# Side-chain swaps in a minibinder against a nucleotidyltransferase

The binder covers a largely helical surface of a nucleotidyltransferase from Gammaproteobacteria, along with a loop near the start of the target's chain. It is a 68-residue minibinder that presents two helices to this surface.

Target sequence: MPEQQLSVDVLRKALASLKKAVAKHKDEYVRDAAIRRFEYAYELTYQRLKYCLVQDEGIAQVRRLSRKDLIRLAAEKGLIENAAAWFDYHAARNEAYEHNDETAERIYLIAARFLPDANLLLAELERRNAKPG

Starting binder: MSREERLEELEEEVERRGKRTMFLLMDLADEYKRRGDREGAEAAERALDEVYDEAAEILEELARRRRQ

Backbone model:
């Protein structure tokens, strides 16, 4: 049903934007841009995981899940491959508000690792949108 | 149709309409983002969260009543 497909073009653009930042010669400004782009892209991915699961499981069922259980269920449903990695992405997103140089360096590395996993999710969402109903 | 079947159909319709509203608000938020309207996108996302929370509470209460 078309009304149940999840739009992915905003996510695709956000991941392309993150990729540009992590591909640039790193300096303090590029690092901080990558962190902000990671924050935005992560939020888009988490929302997509949630609402994909709502389609299959129901609104109340998903609302009751902790964040970790939501991520575990997303892995079980084949939306993502490695729940433990996504726990790390979620933790890094929460830490992005606290800017000191050591934390920023760590989050930059996590953002670079997030990119291929987020692109796998994008590809899976595109595959599901292409399937007949 | 039995009265029990009618009740089940109405409850399922409540969930379908909740899902439809949530996905429509996500599409609206995305459209505001494509247009560069940050304030509109944030308003649509707040509304999405509110619908999600309220629909979940309603559906949980309906499920509880069904178990009685």
């Amino acid at each position: 049903m078309p009304e149940q497909q999840l739009s992915v073009d905003v996510l695709r653009k956000a991941l392309a934007s993150l990729k540009k930042a992590v591909a640039k010669h790193k300096d303090e400004y590029v690092r901080d841009a990558a962190i902000r782009r990671f924050e935005y892209a992560y939020e888009l991915t988490y929302q997509r995981l949630k609402y994909c699961l709502v389609q299959d499981e129901g609104i109340a069922q998903v609302r009751r899940l902790s964040r970790k259980d939501l991520i575990r269920l997303a892995a079980e449903k084949g939306l993502i491959e490695n729940a433990a990695a996504w726990f790390d992405y979620h933790a890094a997103r929460n830490e992005a508000y606290e800017h000191n140089d050591e934390t920023a360096e760590r989050i930059y590395l996590i953002a670079a690792r997030f990119l291929p996993d987020a692109n796998l999710l994008l590809a899976e969402l595109e595959r599901r949108n292409a399937k007949p109903g | 149709m039995s009265r029990e079947e009618r009740l089940e159909e109405l409850e399922e319709e409540v969930e379908r309409r909740g899902k439809r509203t949530m996905f429509l608000l996500m599409d609206l938020a995305d459209e505001y983002k494509r247009r560069g309207d940050r304030e509109g996108a944030e308003a649509a996302e707040r509304a999405l969260d509110e619908v999600y929370d309220e629909a979940a509470e309603i559906l949980e209460e309906l499920a509880r009543r069904r178990r009685q």

All structures here, and all verdicts on whether binding rises, falls or holds, are computed rather than measured. Each variant is made from the running best and compared with it. Swaps always name binder residues.

## M22I

How does predicted binding shift, if at all, with M22I? It hardly shifts, and the starting design stays the running best. Methionine on the first helix lies against the target's Y51, V54 and I59. Isoleucine keeps Y51 and I59, suggesting that a shorter hydrophobic side chain can do without V54.

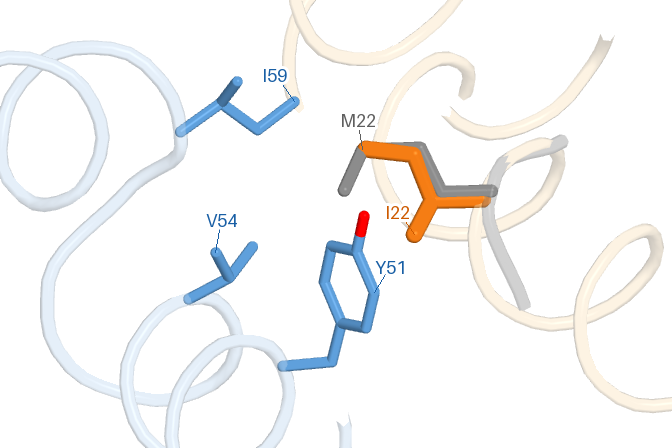
M22I beside the target's Y51, V54 and I59, with the old side chain gray, the new one orange and target residues blue. The close-ups each come from a single predicted structure, whose polar contacts are dashed; the text follows the consensus of the predictions, so the two can differ.

## M22Q/F23I

Is predicted binding lost with M22Q/F23I? Yes, it declines sharply, and the binder cannot be placed reliably. M22 covers the target's Y51, V54 and I59, while F23 meets its L6, Y51 and Q55. Adding a polar amide and removing an aromatic ring could each spoil this hydrophobic packing.

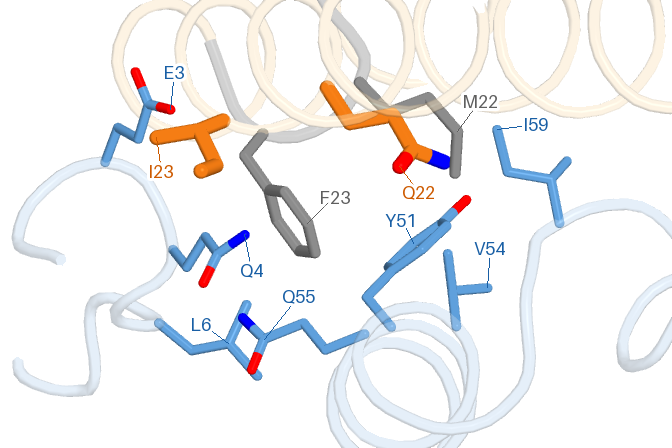
M22Q/F23I overlaid on the earlier pose, near the target's L6, Y51, V54, Q55 and I59.

## M22L/A55F

Is M22L/A55F likely to strengthen binding? Yes, likely, and it becomes the running best. Leucine keeps the target's Y51 and I59 but gives up V54. On the second helix, phenylalanine replaces alanine against the target's I59. The larger ring may bury I59 better, though neither swap is tested alone.

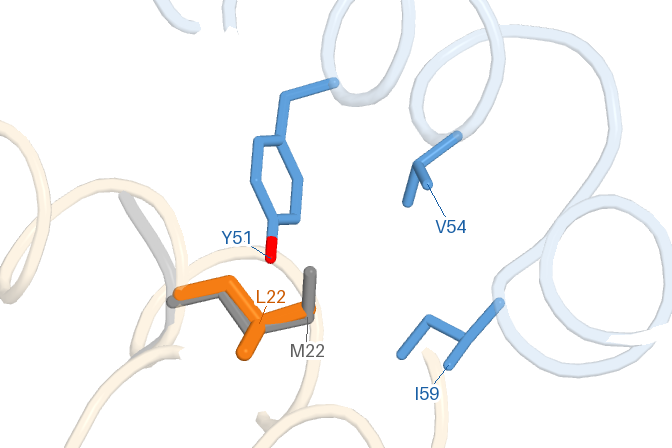
M22L with the target's Y51, V54 and I59.

## R16M/D53H

Does R16M/D53H make the modelled binder stickier? No, less sticky. Position 16, on the first helix, has no lasting target contact either way. On the second, D53's salt bridge to the target's R63 becomes a hydrogen bond from histidine. Losing that charge pairing is a plausible cost, although R16M may contribute.

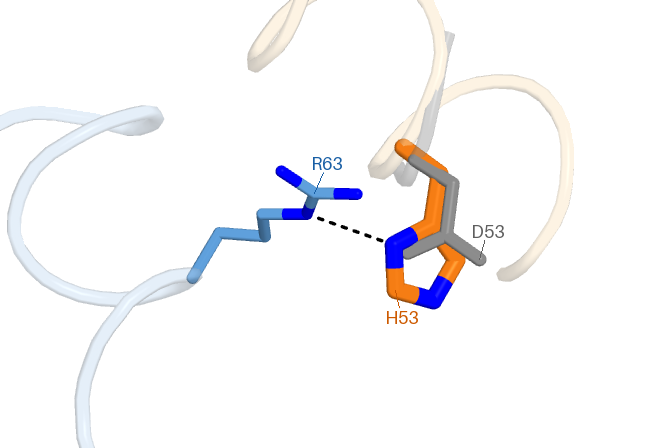
D53H with the target's R63.

## M26R/A56Q

Would you expect M26R/A56Q to destabilise the complex? Yes, probably severely, and no dependable pose emerges. M26, on the first helix, rests against the target's L6, R48 and Y51, so arginine would bring positive charge near R48. Glutamine may be too large where A56, on the second helix, meets the target's R63.

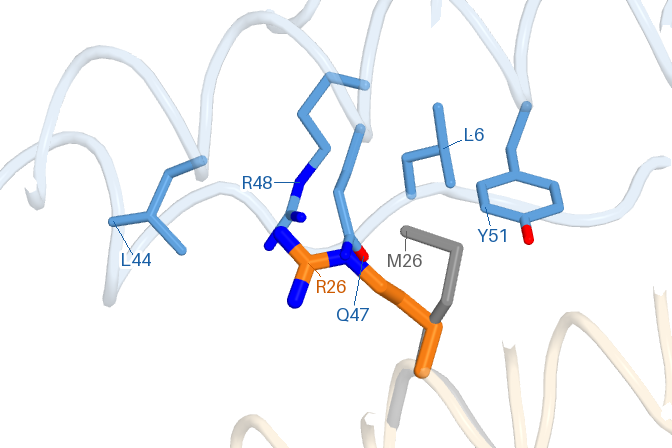
M26R overlaid on the earlier pose, near the target's L6, Q47, R48 and Y51.

## R20Y/Y52W

Which way does predicted binding move with R20Y/Y52W? It moves far downward. Tyrosine 20 settles against the target's M1 and Q4, which arginine only grazes. On the second helix, tryptophan 52 gains the target's V54 and V62, loses Y51, and moves its backbone hydrogen bond from R63 to I59. The binder's L22 also loses Y51 and its F23 loses L6, so the added bulk may disturb neighbouring packing.

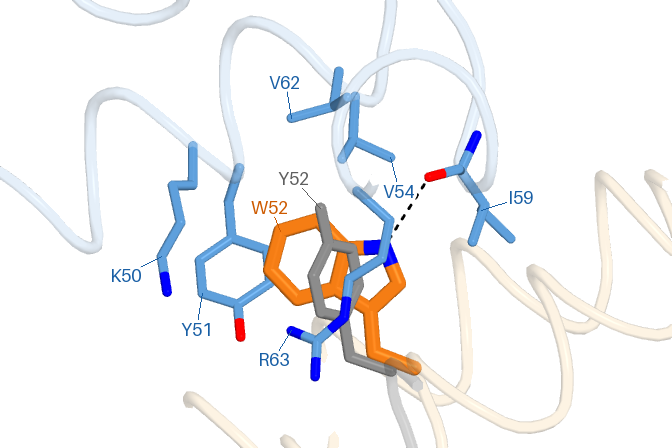
Y52W among the target's K50, Y51, V54, I59, V62 and R63.

## E15R/A56V

Does E15R/A56V cost the binder predicted affinity? Yes, a great deal, leaving its placement uncertain. E15, on the first helix, hydrogen-bonds to the backbone of the target's I59, and arginine cannot accept such a bond. Branched valine may also crowd the target's R63. Either could be responsible.

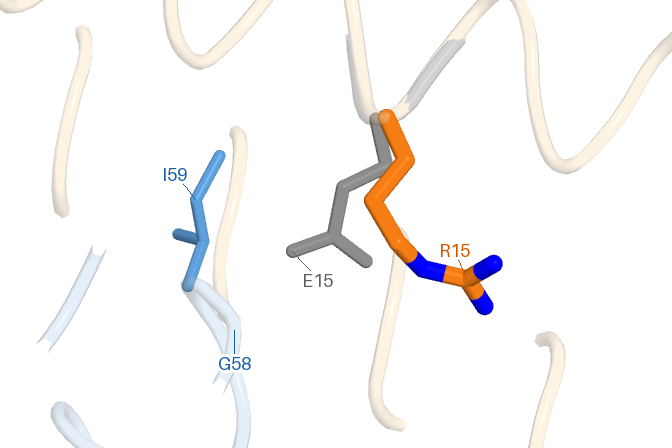
E15R overlaid on the earlier pose, near the target's G58 and I59.

## F23L/A56N

Is F23L/A56N likely to tighten binding? No, it probably weakens it greatly, and no trustworthy pose is found. F23 spans the target's Q4, L6, Y51 and Q55, a spread that leucine may not cover. Asparagine also enlarges position 56 beside the target's R63, so the two effects cannot be separated.

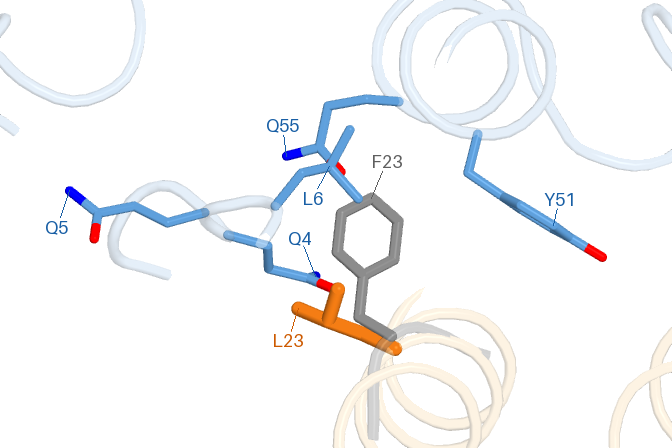
F23L overlaid on the earlier pose, near the target's Q4, L6, Y51 and Q55.

## L48I

Is the binder predicted to be stickier with L48I? No, less sticky. Both side chains touch the target's Y51 from the second helix. The binder's E45 gains a hydrogen bond to the target's Q47, but its R34 loses a salt bridge to D9. Branching nearer the backbone may subtly alter how the helices sit.

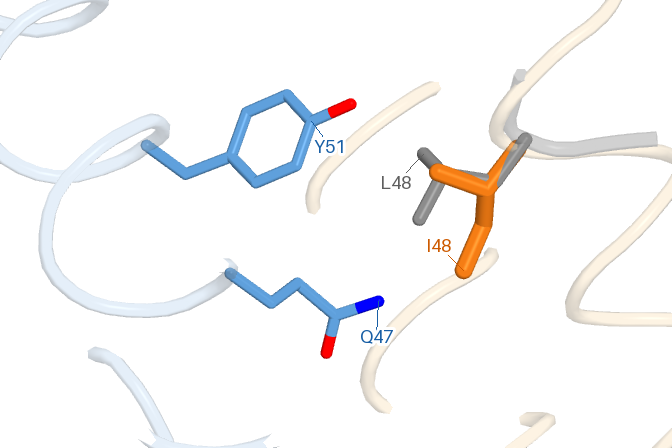
L48I with the target's Q47 and Y51.

## F23Y/F55P

Would you expect F23Y/F55P to unsettle the complex? Yes, it is likely much less stable, with no reliable pose. Tyrosine adds a hydroxyl to the ring lying by the target's L6 and Y51. Proline removes the ring against the target's I59 and tends to break helices, so this pair says little about tyrosine alone.

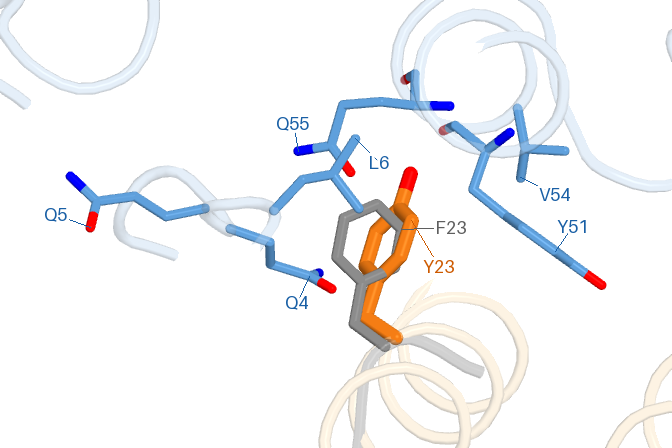
F23Y overlaid on the earlier pose, near the target's Q4, L6, Y51 and Q55.

## L22W/D27Y

What happens to computed binding with L22W/D27Y? It drops steeply. Tryptophan keeps the target's Y51 and reaches K50 and V54, but leaves I59. Tyrosine 27, also on the first helix, leans on the target's S7, which aspartate only brushes. The binder's K19 loses its hydrogen bond to Q55 and its M26 loses L6, suggesting that the larger rings displace this helix.

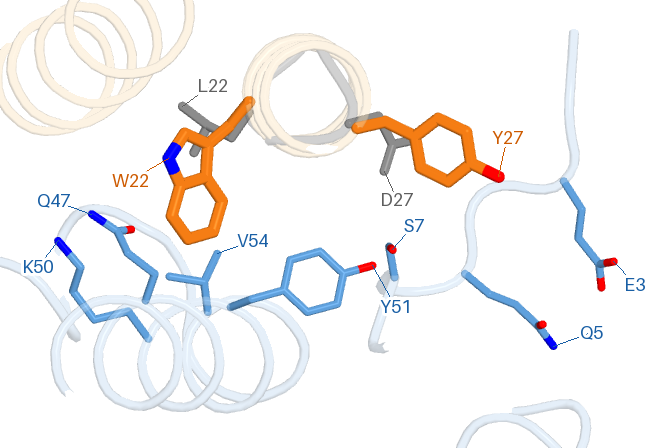
L22W/D27Y with the target's S7, K50, Y51 and V54.

## L59E

Is binding lost in the model with L59E? Yes, it declines heavily. The binder's L59, on the second helix, rests against the target's I59. Glutamate still touches it and hydrogen-bonds to the backbone of I59 and A60, but the binder's E15 loses its own bond to I59. The new carboxylate may compete with E15 while placing charge against a hydrophobic residue.

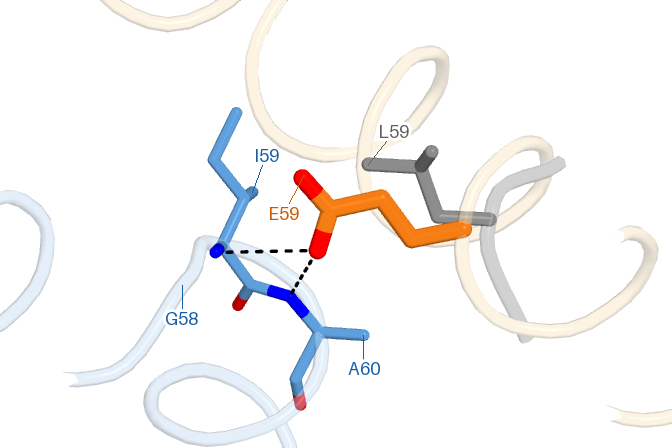
L59E with the target's G58, I59 and A60.

## K19E/K33A

Is K19E/K33A likely to improve binding? No, it probably weakens it badly, and the binder's position becomes unclear. Both lysines are on the first helix. K19 lies along the target's V54 and I59 and donates a hydrogen bond to Q55's backbone, which glutamate cannot do. Alanine probably also falls short of the target's V10, which K33 touches.

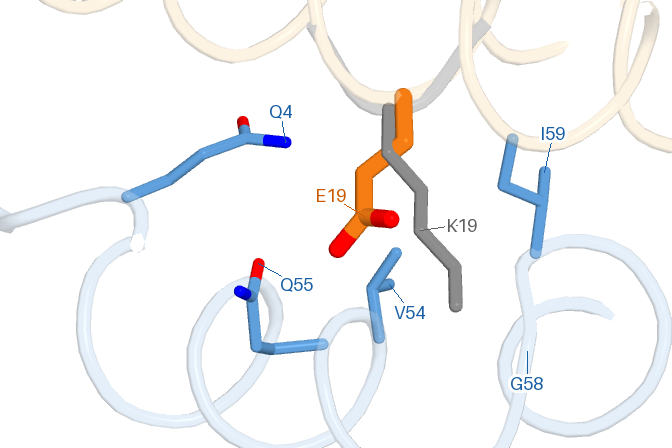
K19E overlaid on the earlier pose, near the target's V54, Q55 and I59.

## Y52F/E57D

Does Y52F/E57D make the binder stickier in the prediction? Yes, stickier, and it becomes the running best. Phenylalanine gives up tyrosine's hydrogen bond to the backbone of the target's R63, but keeps K50, Y51, I59 and R63 and adds V62. Nearby on the second helix, D57 forms a salt bridge with R63, where E57 has no lasting contact. Either change, or both, may help.

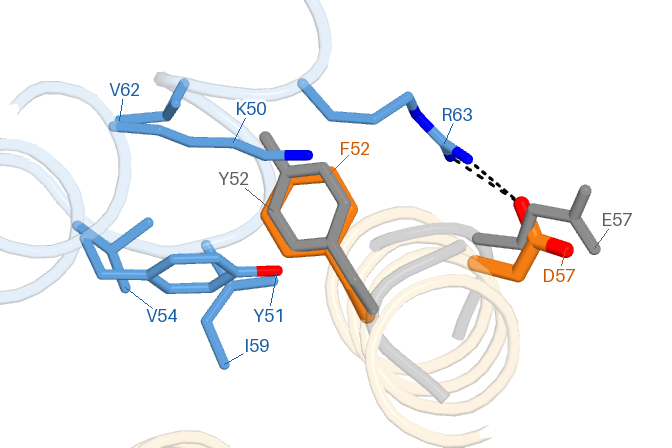
Y52F/E57D with the target's K50, Y51, I59, V62 and R63.

## E15Y

Would you expect E15Y to destabilise the complex? Yes, likely by a wide margin. Tyrosine lies against the target's I59 but loses glutamate's hydrogen bond to its backbone. The binder's K19 also loses its bond to Q55. Ring packing seems a poor substitute for these polar anchors.

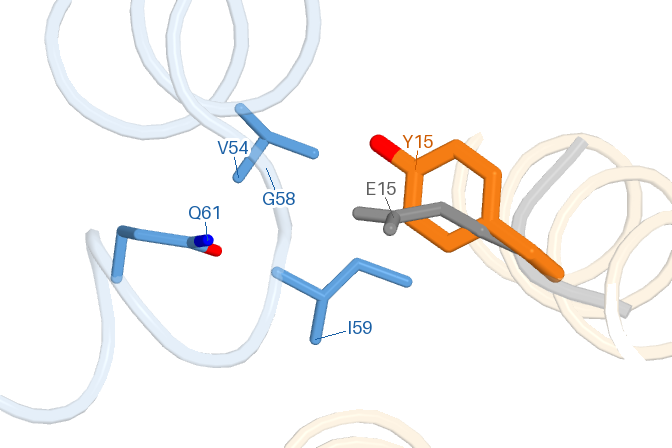
E15Y with the target's V54, G58, I59 and Q61.

## M26F

Can you tell me how predicted binding shifts with M26F? It stays about level, and the running best is unchanged. Phenylalanine keeps methionine's contacts with the target's L6, Q47 and Y51 and adds R48, while the binder's R34 loses its salt bridge to D9. There seems to be room for a ring, without net benefit.

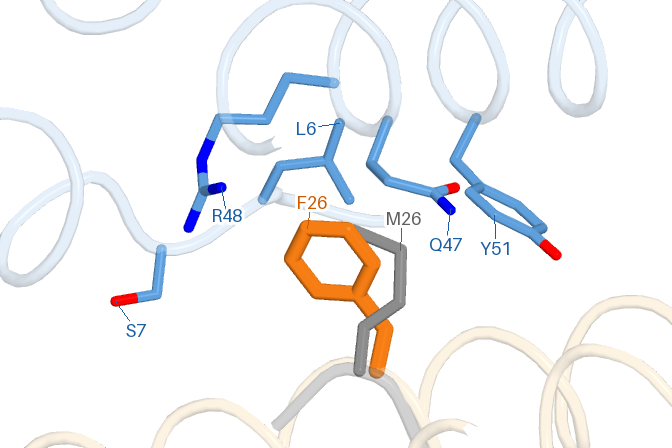
M26F among the target's L6, Q47, R48 and Y51.

## G18A/E60D

Is predicted binding lost with G18A/E60D? No, it is roughly preserved, though the pair is not carried forward. Position 18, on the first helix, only skims the target's I59 either way. On the second, D60 loses glutamate's contact with the target's A60 but keeps the salt bridges to R63 and R64, suggesting that charge matters more than length.

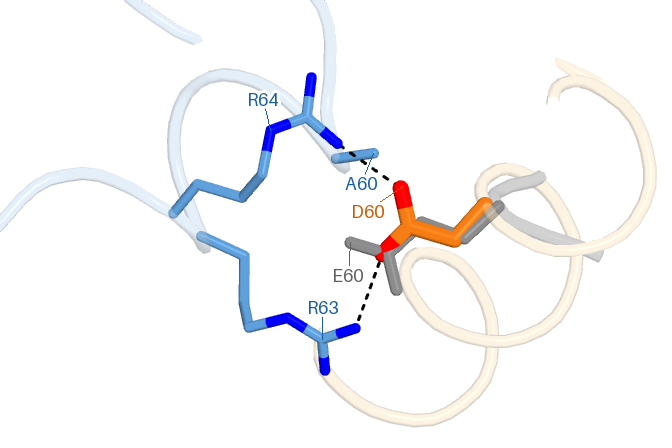
E60D with the target's A60, R63 and R64.

## Y32F

Is Y32F likely to strengthen binding? Yes, likely, and it becomes the running best. Neither ring at this first-helix position keeps contact with the target. The binder's E15 and K19 gain packing against the target's I59 and Q55 respectively, while its E60 loses A60. These distant changes do not clearly explain the gain.

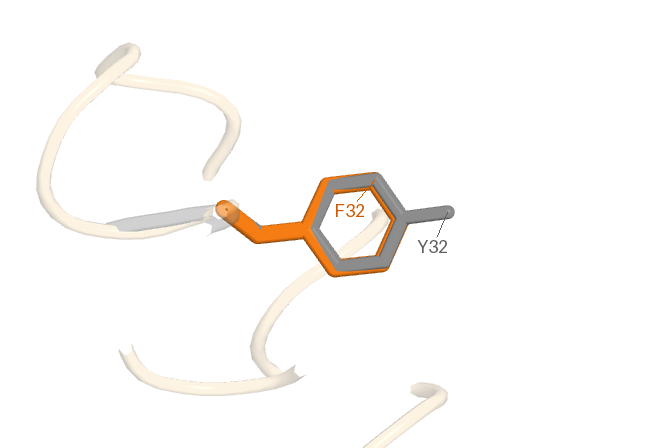
Y32F, with no target residue close enough to be drawn.

## A56L

Does A56L make the modelled binder stickier? No, far less sticky. Alanine sits against the target's R63, whereas the leucine variant adopts a different pose, with position 56 against the target's Q47. The original site probably lacks room, which also fits the paired variants carrying glutamine, valine or asparagine here.

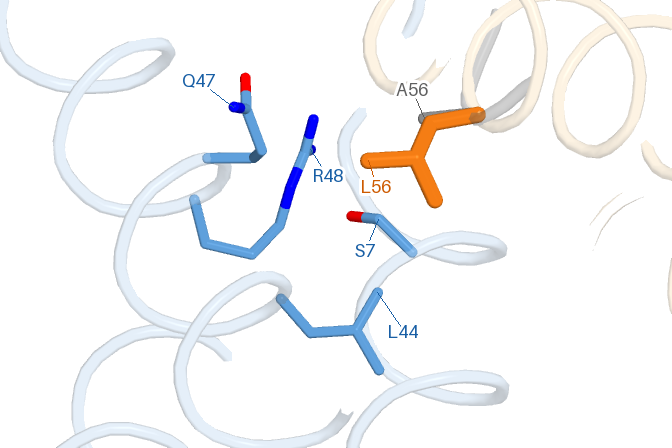
A56L with the old binder overlaid on the new pose, near the target's S7, L44, Q47 and R48.

## The overall best

The best design carries M22L/Y32F/Y52F/A55F/E57D. Its predicted binding is far better than the starting design's, and its interface is modelled with confidence.

Final binder: MSREERLEELEEEVERRGKRTLFLLMDLADEFKRRGDREGAEAAERALDEVFDEFADILEELARRRRQ

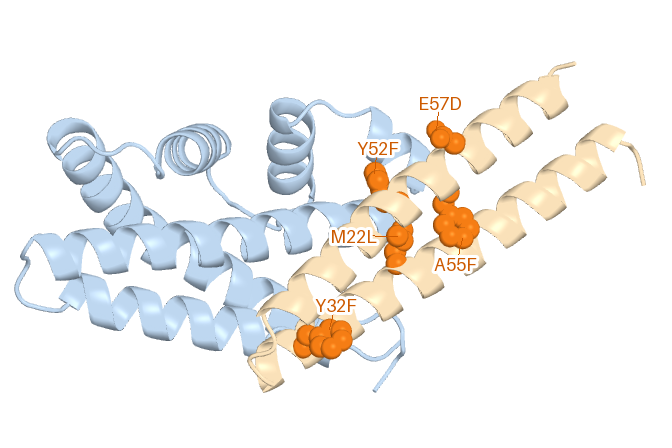
The whole final complex, with the target pale blue, the binder pale orange and side chains that differ from the start as orange spheres.

## What this target wants from a binder

The predictions favor a hydrophobic centre over the target's L6, Y51 and I59. On the binder, that means a medium aliphatic side chain at 22, methionine or phenylalanine at 26, and leucine at 48 and 59. Phenylalanines at 23, 52 and 55 complete it, although the evidence for each comes from paired swaps.

Around that centre, the predictions favor E15 and K19 hydrogen-bonding to the backbone of the target's I59 and Q55. Acidic binder residues at 53, 57 and 60 pair with the target's R63, and the one at 60 also reaches R64. At the other end, the binder's D30, K33 and R34 meet the target's R48, V10 and D9 respectively. Away from the interface, phenylalanine is favored over tyrosine at 32, for unclear reasons.

The predictions argue against enlarging the binder's A56, putting glutamate at 59, tyrosine at 15 or isoleucine at 48. Less certainly, they disfavor tryptophan at 22 or 52 and polar or charged side chains at 22 or 26. Extra contacts seem to be of little use when they cost the binder its existing fit.